A serine at the start of a helix, where carrier domains typically bear their phosphopantetheine arm, marked one end of this site on a carrier domain-containing protein from Rhizobiaceae. All structures and binding outcomes here were predicted by a model rather than measured.

Target sequence: MSLSTVERLRTAVTGLLAARGDRDPVRDDESLFITGRLDSLAATEMIMLLEQDFALDLASADFDVSALDTIADITDLISRARN

Starting minibinder, 63 residues: MRRLSASQRRRLERIYRSLQRQTDEVEREIRRGGARSPRVRRRARILRIFRDYLRVMFAVLFA

In silico complex, binder last:
């Protein structure tokens, strides 16, 4: 049984936060940027895992980078990109 | 992780350029009266934070 997209993403984001010492739970509707929970290194790592592990093309002219706000939003983007 | 491969750096550069273009677009929308829209303001805030984060990372990579 494979993990769902949202479960895989939540696990990855939790790991990024834990690597910087932030072990507080993360909600799926919580802004990762506006809350300040991601720093520049963690945000860069998130970008790379989204391209590598979730096959998103973040440089595409059609890609709205502001949609990388919450785990729920990113999950929706990944689901649409799988088409 | 403090070091990025050349390939990873090139991908981040492309993303940063796209982000800069999107930030410029939303700033123009704001000047045309889009500042009344909470959605436009939130989009601008996220784009600015994201751009600033990548700018920091590129300063480290290009130093």
């Amino acid at each position: 049984m494979s993990l769902s997209t949202v479960e895989r993403l939540r696990t990855a984001v939790t790991g990024l936060l834990a690597a910087r010492g932030d072990r507080d739970p993360v909600r799926d509707d919580e802004s990762l940027f506006i809350t300040g929970r991601l720093d520049s290194l963690a945000a860069t790592e998130m970008i790379m895992l989204l391209e590598q592990d979730f096959a998103l093309d973040l440089a595409s002219a059609d890609f709205d980078v502001s949609a990388l706000d919450t785990i729920a939003d990113i999950t929706d983007l990944i689901s649409r990109a799988r088409n | 992780m403090r070091r990025l491969s050349a390939s990873q750096r090139r991908r981040l550069e492309r993303i940063y350029r796209s982000l800069q273009r999107q930030t410029d677009e939303v700033e123009r929308e704001i000047r045309r009266g889009g500042a009344r829209s909470p959605r436009v303001r939130r989009r601008a805030r996220i784009l600015r934070i994201f751009r600033d984060y990548l700018r920091v990372m590129f300063a480290v990579l290009f130093a």

The binder met the target with two helices. Each candidate added mutations to the best design so far and was compared with it.

The first candidate was S18Q/R45A/M57S. Binder S18 had grazed target L58, A59 and S60, R45 had rested on target I34, and M57 on target S40 and L41. Predicted binding was about the same, and the starting design stayed. The new S57 hydrogen-bonded to target T44 and the S40 backbone, perhaps offsetting the lost methionine packing.

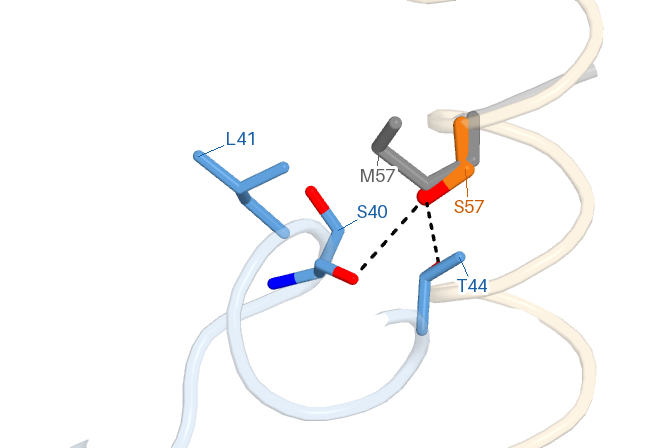
M57S is shown with target S40, L41 and T44, with the old side chain gray, the new one orange and target residues blue. Dashes in these pictures mark polar contacts in a single prediction; the description keeps to bonds found in a majority of the models.

S18Q returned in S18Q/L54I/V56Y, where binder L54 had lain against target I47 and V56 against target S40. The calculation had no clear preference. Q18 settled on target A59, I54 kept the leucine's contact, and Y56 only brushed target S40, suggesting little net change in packing.

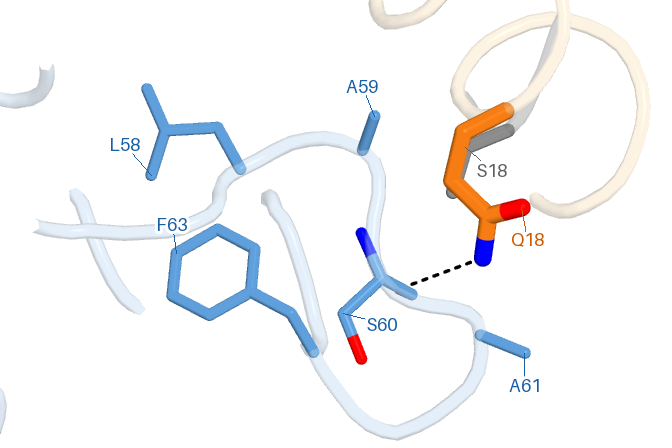
S18Q is shown beside target L58, A59, S60, A61 and F63.

I15V/R43N/Y53Q altered three separate patches. Binder I15 had touched target L58 and A59, R43 had formed a salt bridge with target D64, and Y53 had covered target F33 and L38 through S40. Predicted affinity fell. V15 kept its partners and Q53 bonded to the target backbone, but the salt bridge and the ring's contact with target F33 were gone. Either loss, or the smaller side chain at 15, may have contributed.

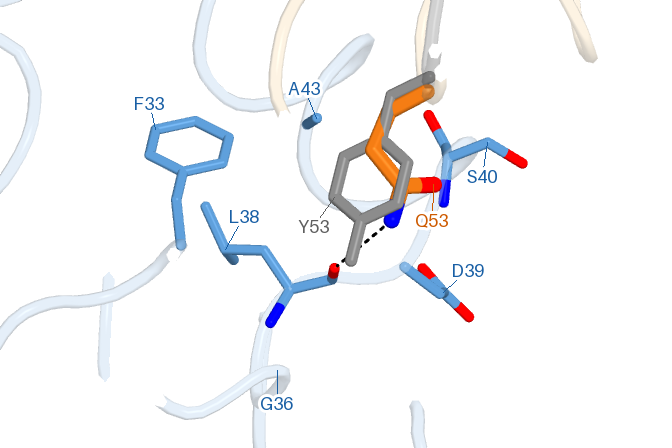
Y53Q is shown among target F33, L38, D39, S40 and A43.

R14E/Y53D replaced the same tyrosine along with binder R14, which had scarcely reached target A59. The pair was predicted to be tolerated, without gain, and was not kept. Binder D53 sat against target S40 and A43 and hydrogen-bonded to T44, so polar contacts apparently could stand in for the ring.

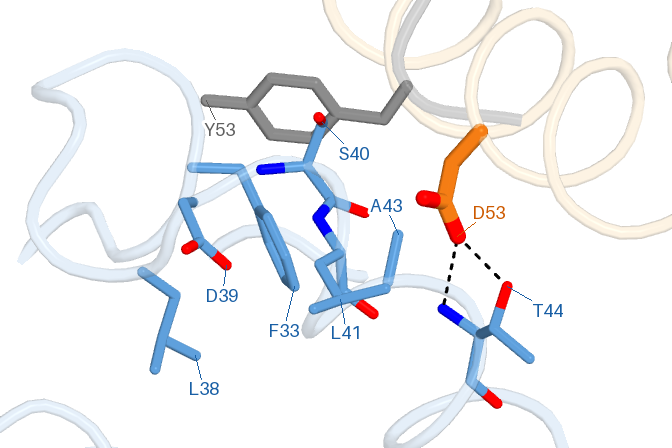
Y53D is shown with target F33, S40, A43 and T44.

In R45L/I49Y, both original residues had leaned on target I34, and I49 also on target F33. Predicted binding was weaker, and the model could not place the binder reliably. Tyrosine may have been too bulky for this loop, though there were no contacts to confirm it.

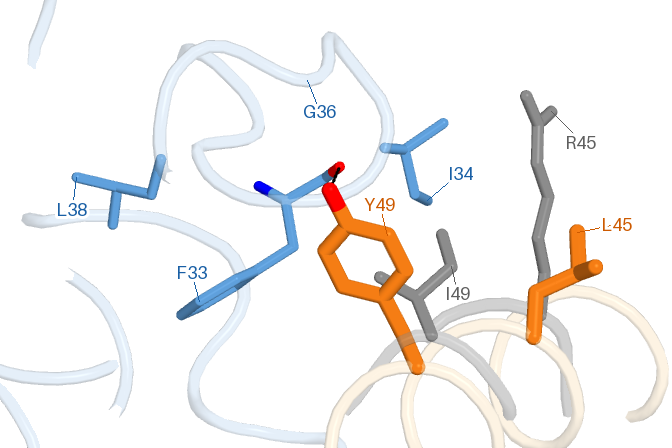
I49Y and R45L are shown near target F33, I34, G36 and L38.

Next came Q22V/R43T. Binder Q22 had hydrogen-bonded to the backbone of target F63 and V65, beside the salt bridge from R43 to target D64. The calculation strongly disfavored the pair and gave no dependable structure. A valine side chain cannot form hydrogen bonds and threonine has no charge, so two polar anchors on one stretch were probably lost together.

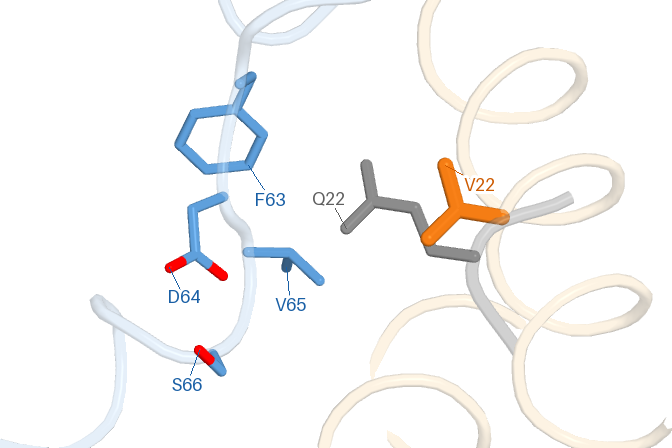
Q22V is shown beside target F63, D64, V65 and S66.

L12Y/R14F put two rings on the first helix, where L12 had contacted target T44 and I47 and R14 had skimmed target A59. This was expected to hurt. No trustworthy arrangement emerged, leaving crowding at binder position 12 as a plausible guess.

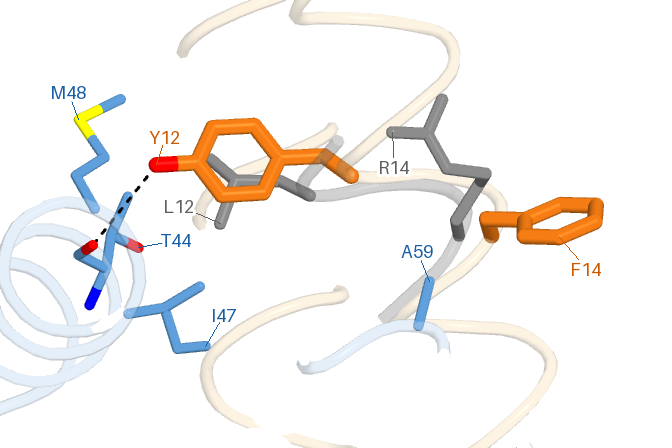
L12Y and R14F are shown with target T44, I47, M48 and A59.

Q8D/F50A changed a glutamine that had rested on target M48 and a phenylalanine nestled among target F33, I47, V65 and L68. Predicted binding was stronger, and both mutations were carried forward. D8 hydrogen-bonded to target Q52, A50 touched only target F33, and binder L54 gained target T44. The new bond may have helped, or removing the ring may have let the helix seat better.

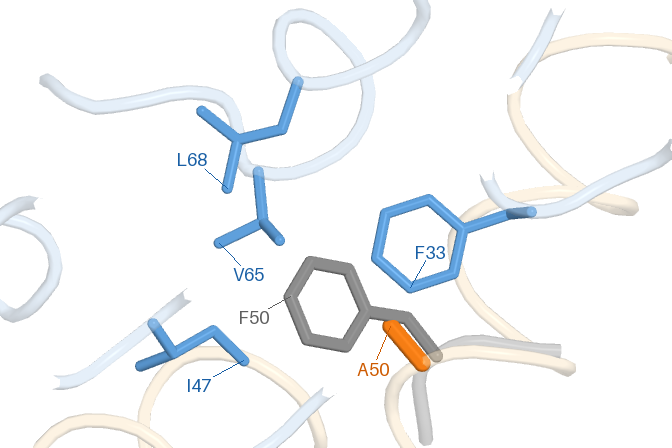
F50A is shown among target F33, I47, V65 and L68.

On that background, A50W/V56N replaced the alanine at target F33 and the valine at target S40. Predicted affinity dropped. W50 reached target F33, A43, I47, V65 and L68, yet binder I46 lost target F33, binder L47 lost target V65, and N56 hardly met target S40. The large ring perhaps made its contacts at its neighbors' expense.

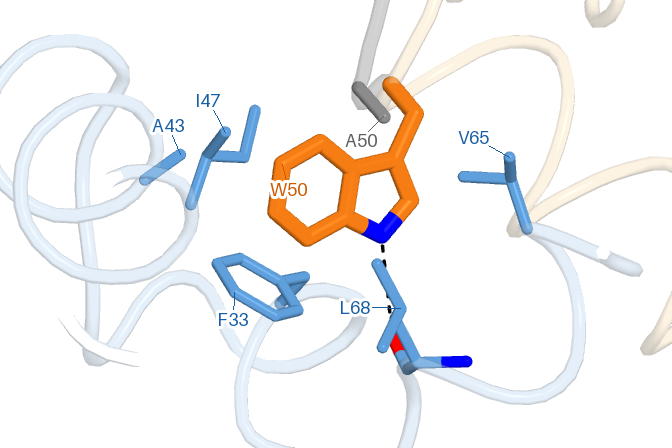
A50W is shown with target F33, A43, I47, V65 and L68.

I15V/I49L/L54Y reworked the hydrophobic face. Binder I15 had touched target I47, E51, L58 and A59, I49 had met target F33 and I34, and L54 had met target T44 and I47. The set was predicted to be very damaging, with no reliable complex. Isoleucine had been tolerated at 54, so tyrosine may have been too large, although the other mutations remained suspects.

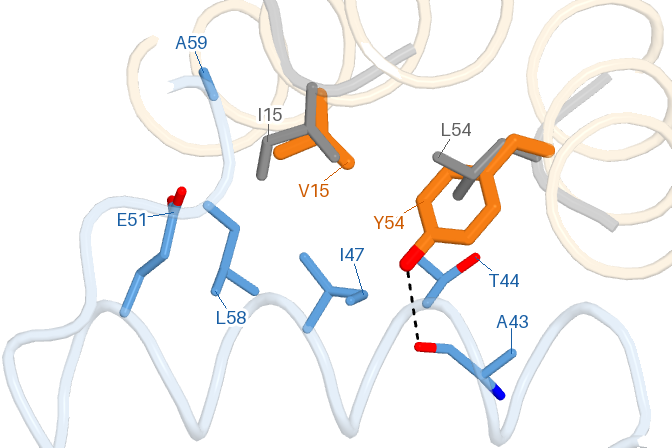
I15V and L54Y are shown near target T44, I47, E51, L58 and A59.

R43N/I49W/M57I exchanged the binder's partners for target D64, for F33 and I34, and for S40 and L41, respectively. Predicted binding was far weaker, and the binder's placement was uncertain. Bulk at 49 and loss of the arginine were both plausible causes, but neither was tested alone.

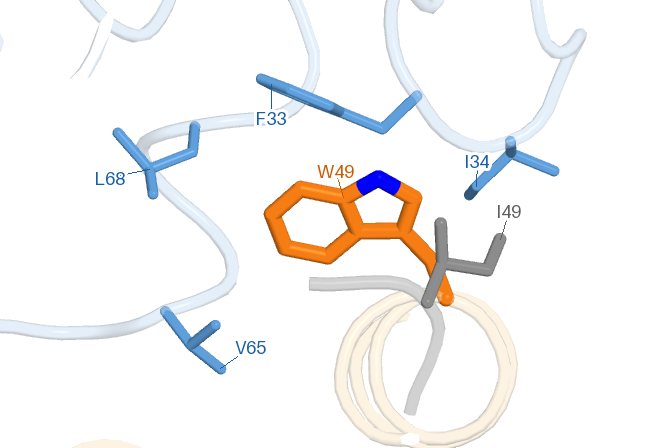
I49W is shown beside target F33, I34, V65 and L68.

In R14I/Y53S/M57V, the arginine had lain near target A59, while the tyrosine and methionine had covered the region around target S40. Predicted affinity held level, and the mutations were set aside. I14 met target A59, S53 kept target S40, and V57 touched target S40 and T44. Large side chains at 53 and 57 again seemed dispensable.

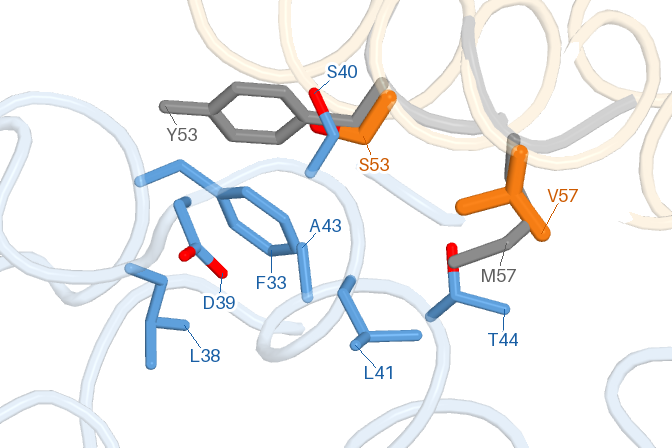
Y53S and M57V are shown with target F33, S40, L41, A43 and T44.

L19I/Y53D/M57S revisited those two positions and changed binder L19, which had rested on target V65. The calculation favored it, making it the best design so far. I19 kept that contact, binder D53 hydrogen-bonded to target S40, and S57 bonded to target T44 and the S40 backbone. Binder R43 also gained a hydrogen bond to target S66. Y53D and M57S had each appeared in neutral candidates, so the gain may have depended on their pairing, on I19 or on the Q8D/F50A background.

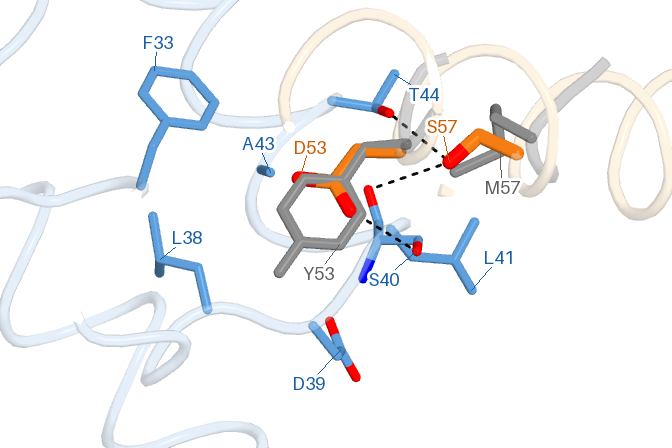
Y53D and M57S are shown with target F33, S40, L41, A43 and T44.

D8Q/I46V restored the original glutamine and shortened an isoleucine. D8 had touched target M48 and bonded to Q52, and I46 had sat among target F33, I34, S66 and D69. Predicted affinity fell sharply. V46 retained those partners, but Q8 only grazed target Q52, and binder R43 lost its bond to target S66. This suggested that D8 mattered, though looser packing at 46 could have shared the blame.

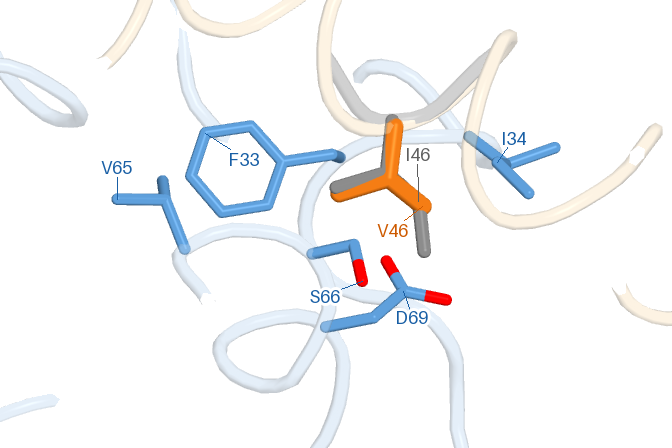
I46V is shown among target F33, I34, V65, S66 and D69.

I15M/R42M replaced the isoleucine lying against target I47, E51, L58 and A59 and the arginine paired with target D69. It was expected to hurt badly. M15 kept only target I47 and L58, and M42 touched target I34 but made no salt bridge. A poorer fit at 15, the missing charge or both probably accounted for it.

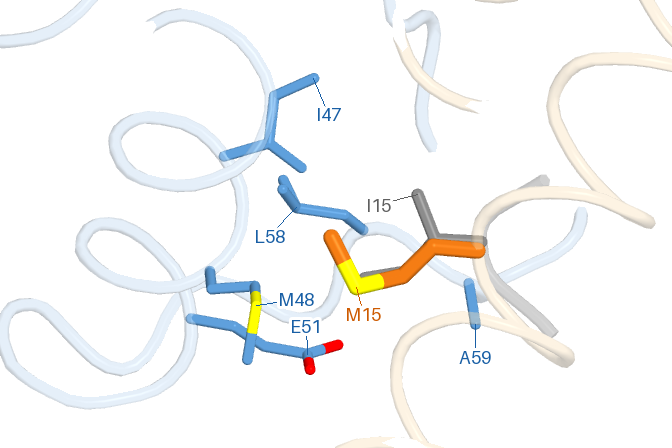
I15M is shown beside target I47, M48, E51, L58 and A59.

R45A/V56Y changed residues that had leaned on target I34 and S40, respectively. The pair was predicted to be advantageous and was kept. A45 and Y56 held the same partners, while binder R43 lost its salt bridge with target D64, so the contacts did not explain the gain. Each mutation had earlier been part of a neutral candidate.

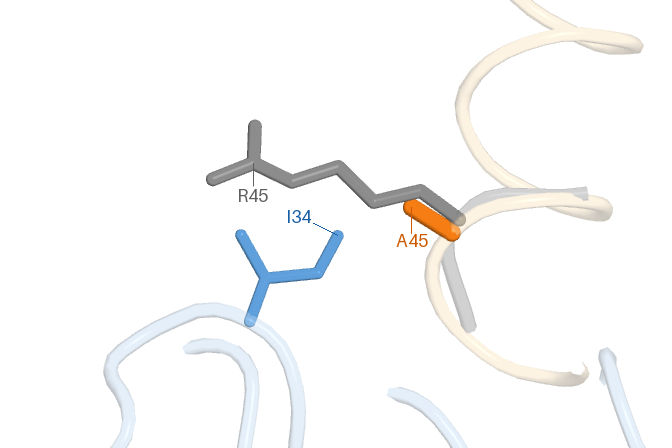
R45A is shown next to target I34.

That candidate was the best overall. It carried Q8D/L19I/R45A/F50A/Y53D/V56Y/M57S, with a confidently modelled interface and far stronger predicted binding than the start.

Final sequence: MRRLSASDRRRLERIYRSIQRQTDEVEREIRRGGARSPRVRRRAAILRIARDDLRYSFAVLFA

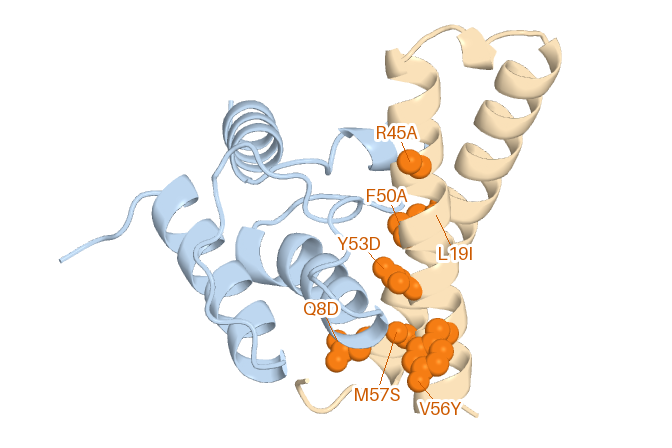
The whole final complex is shown with the target pale blue, the binder pale orange and the side chains that differ from the start as orange spheres.

Although no mutation was tested alone, the predictions favored a medium-sized aliphatic core: binder L12, I15 and L54 around target T44, I47 and M48, binder I19 and L47 on target V65, and binder I46 and I49 on target F33 and I34, with a small alanine at 50. Around it they favored polar anchors: binder D8 to target Q52, Q22 to the target F63 and V65 backbone, R42 to target D69, R43 to target S66, and the short binder D53 and S57 to target S40 and T44. Binder positions 14, 18, 45 and 56 accepted some variety. The calculation disfavored candidates that put aromatics at 12, 49 or 54 or tryptophan at 50, as well as those that replaced binder D8, I15, Q22, R42, R43 or I46.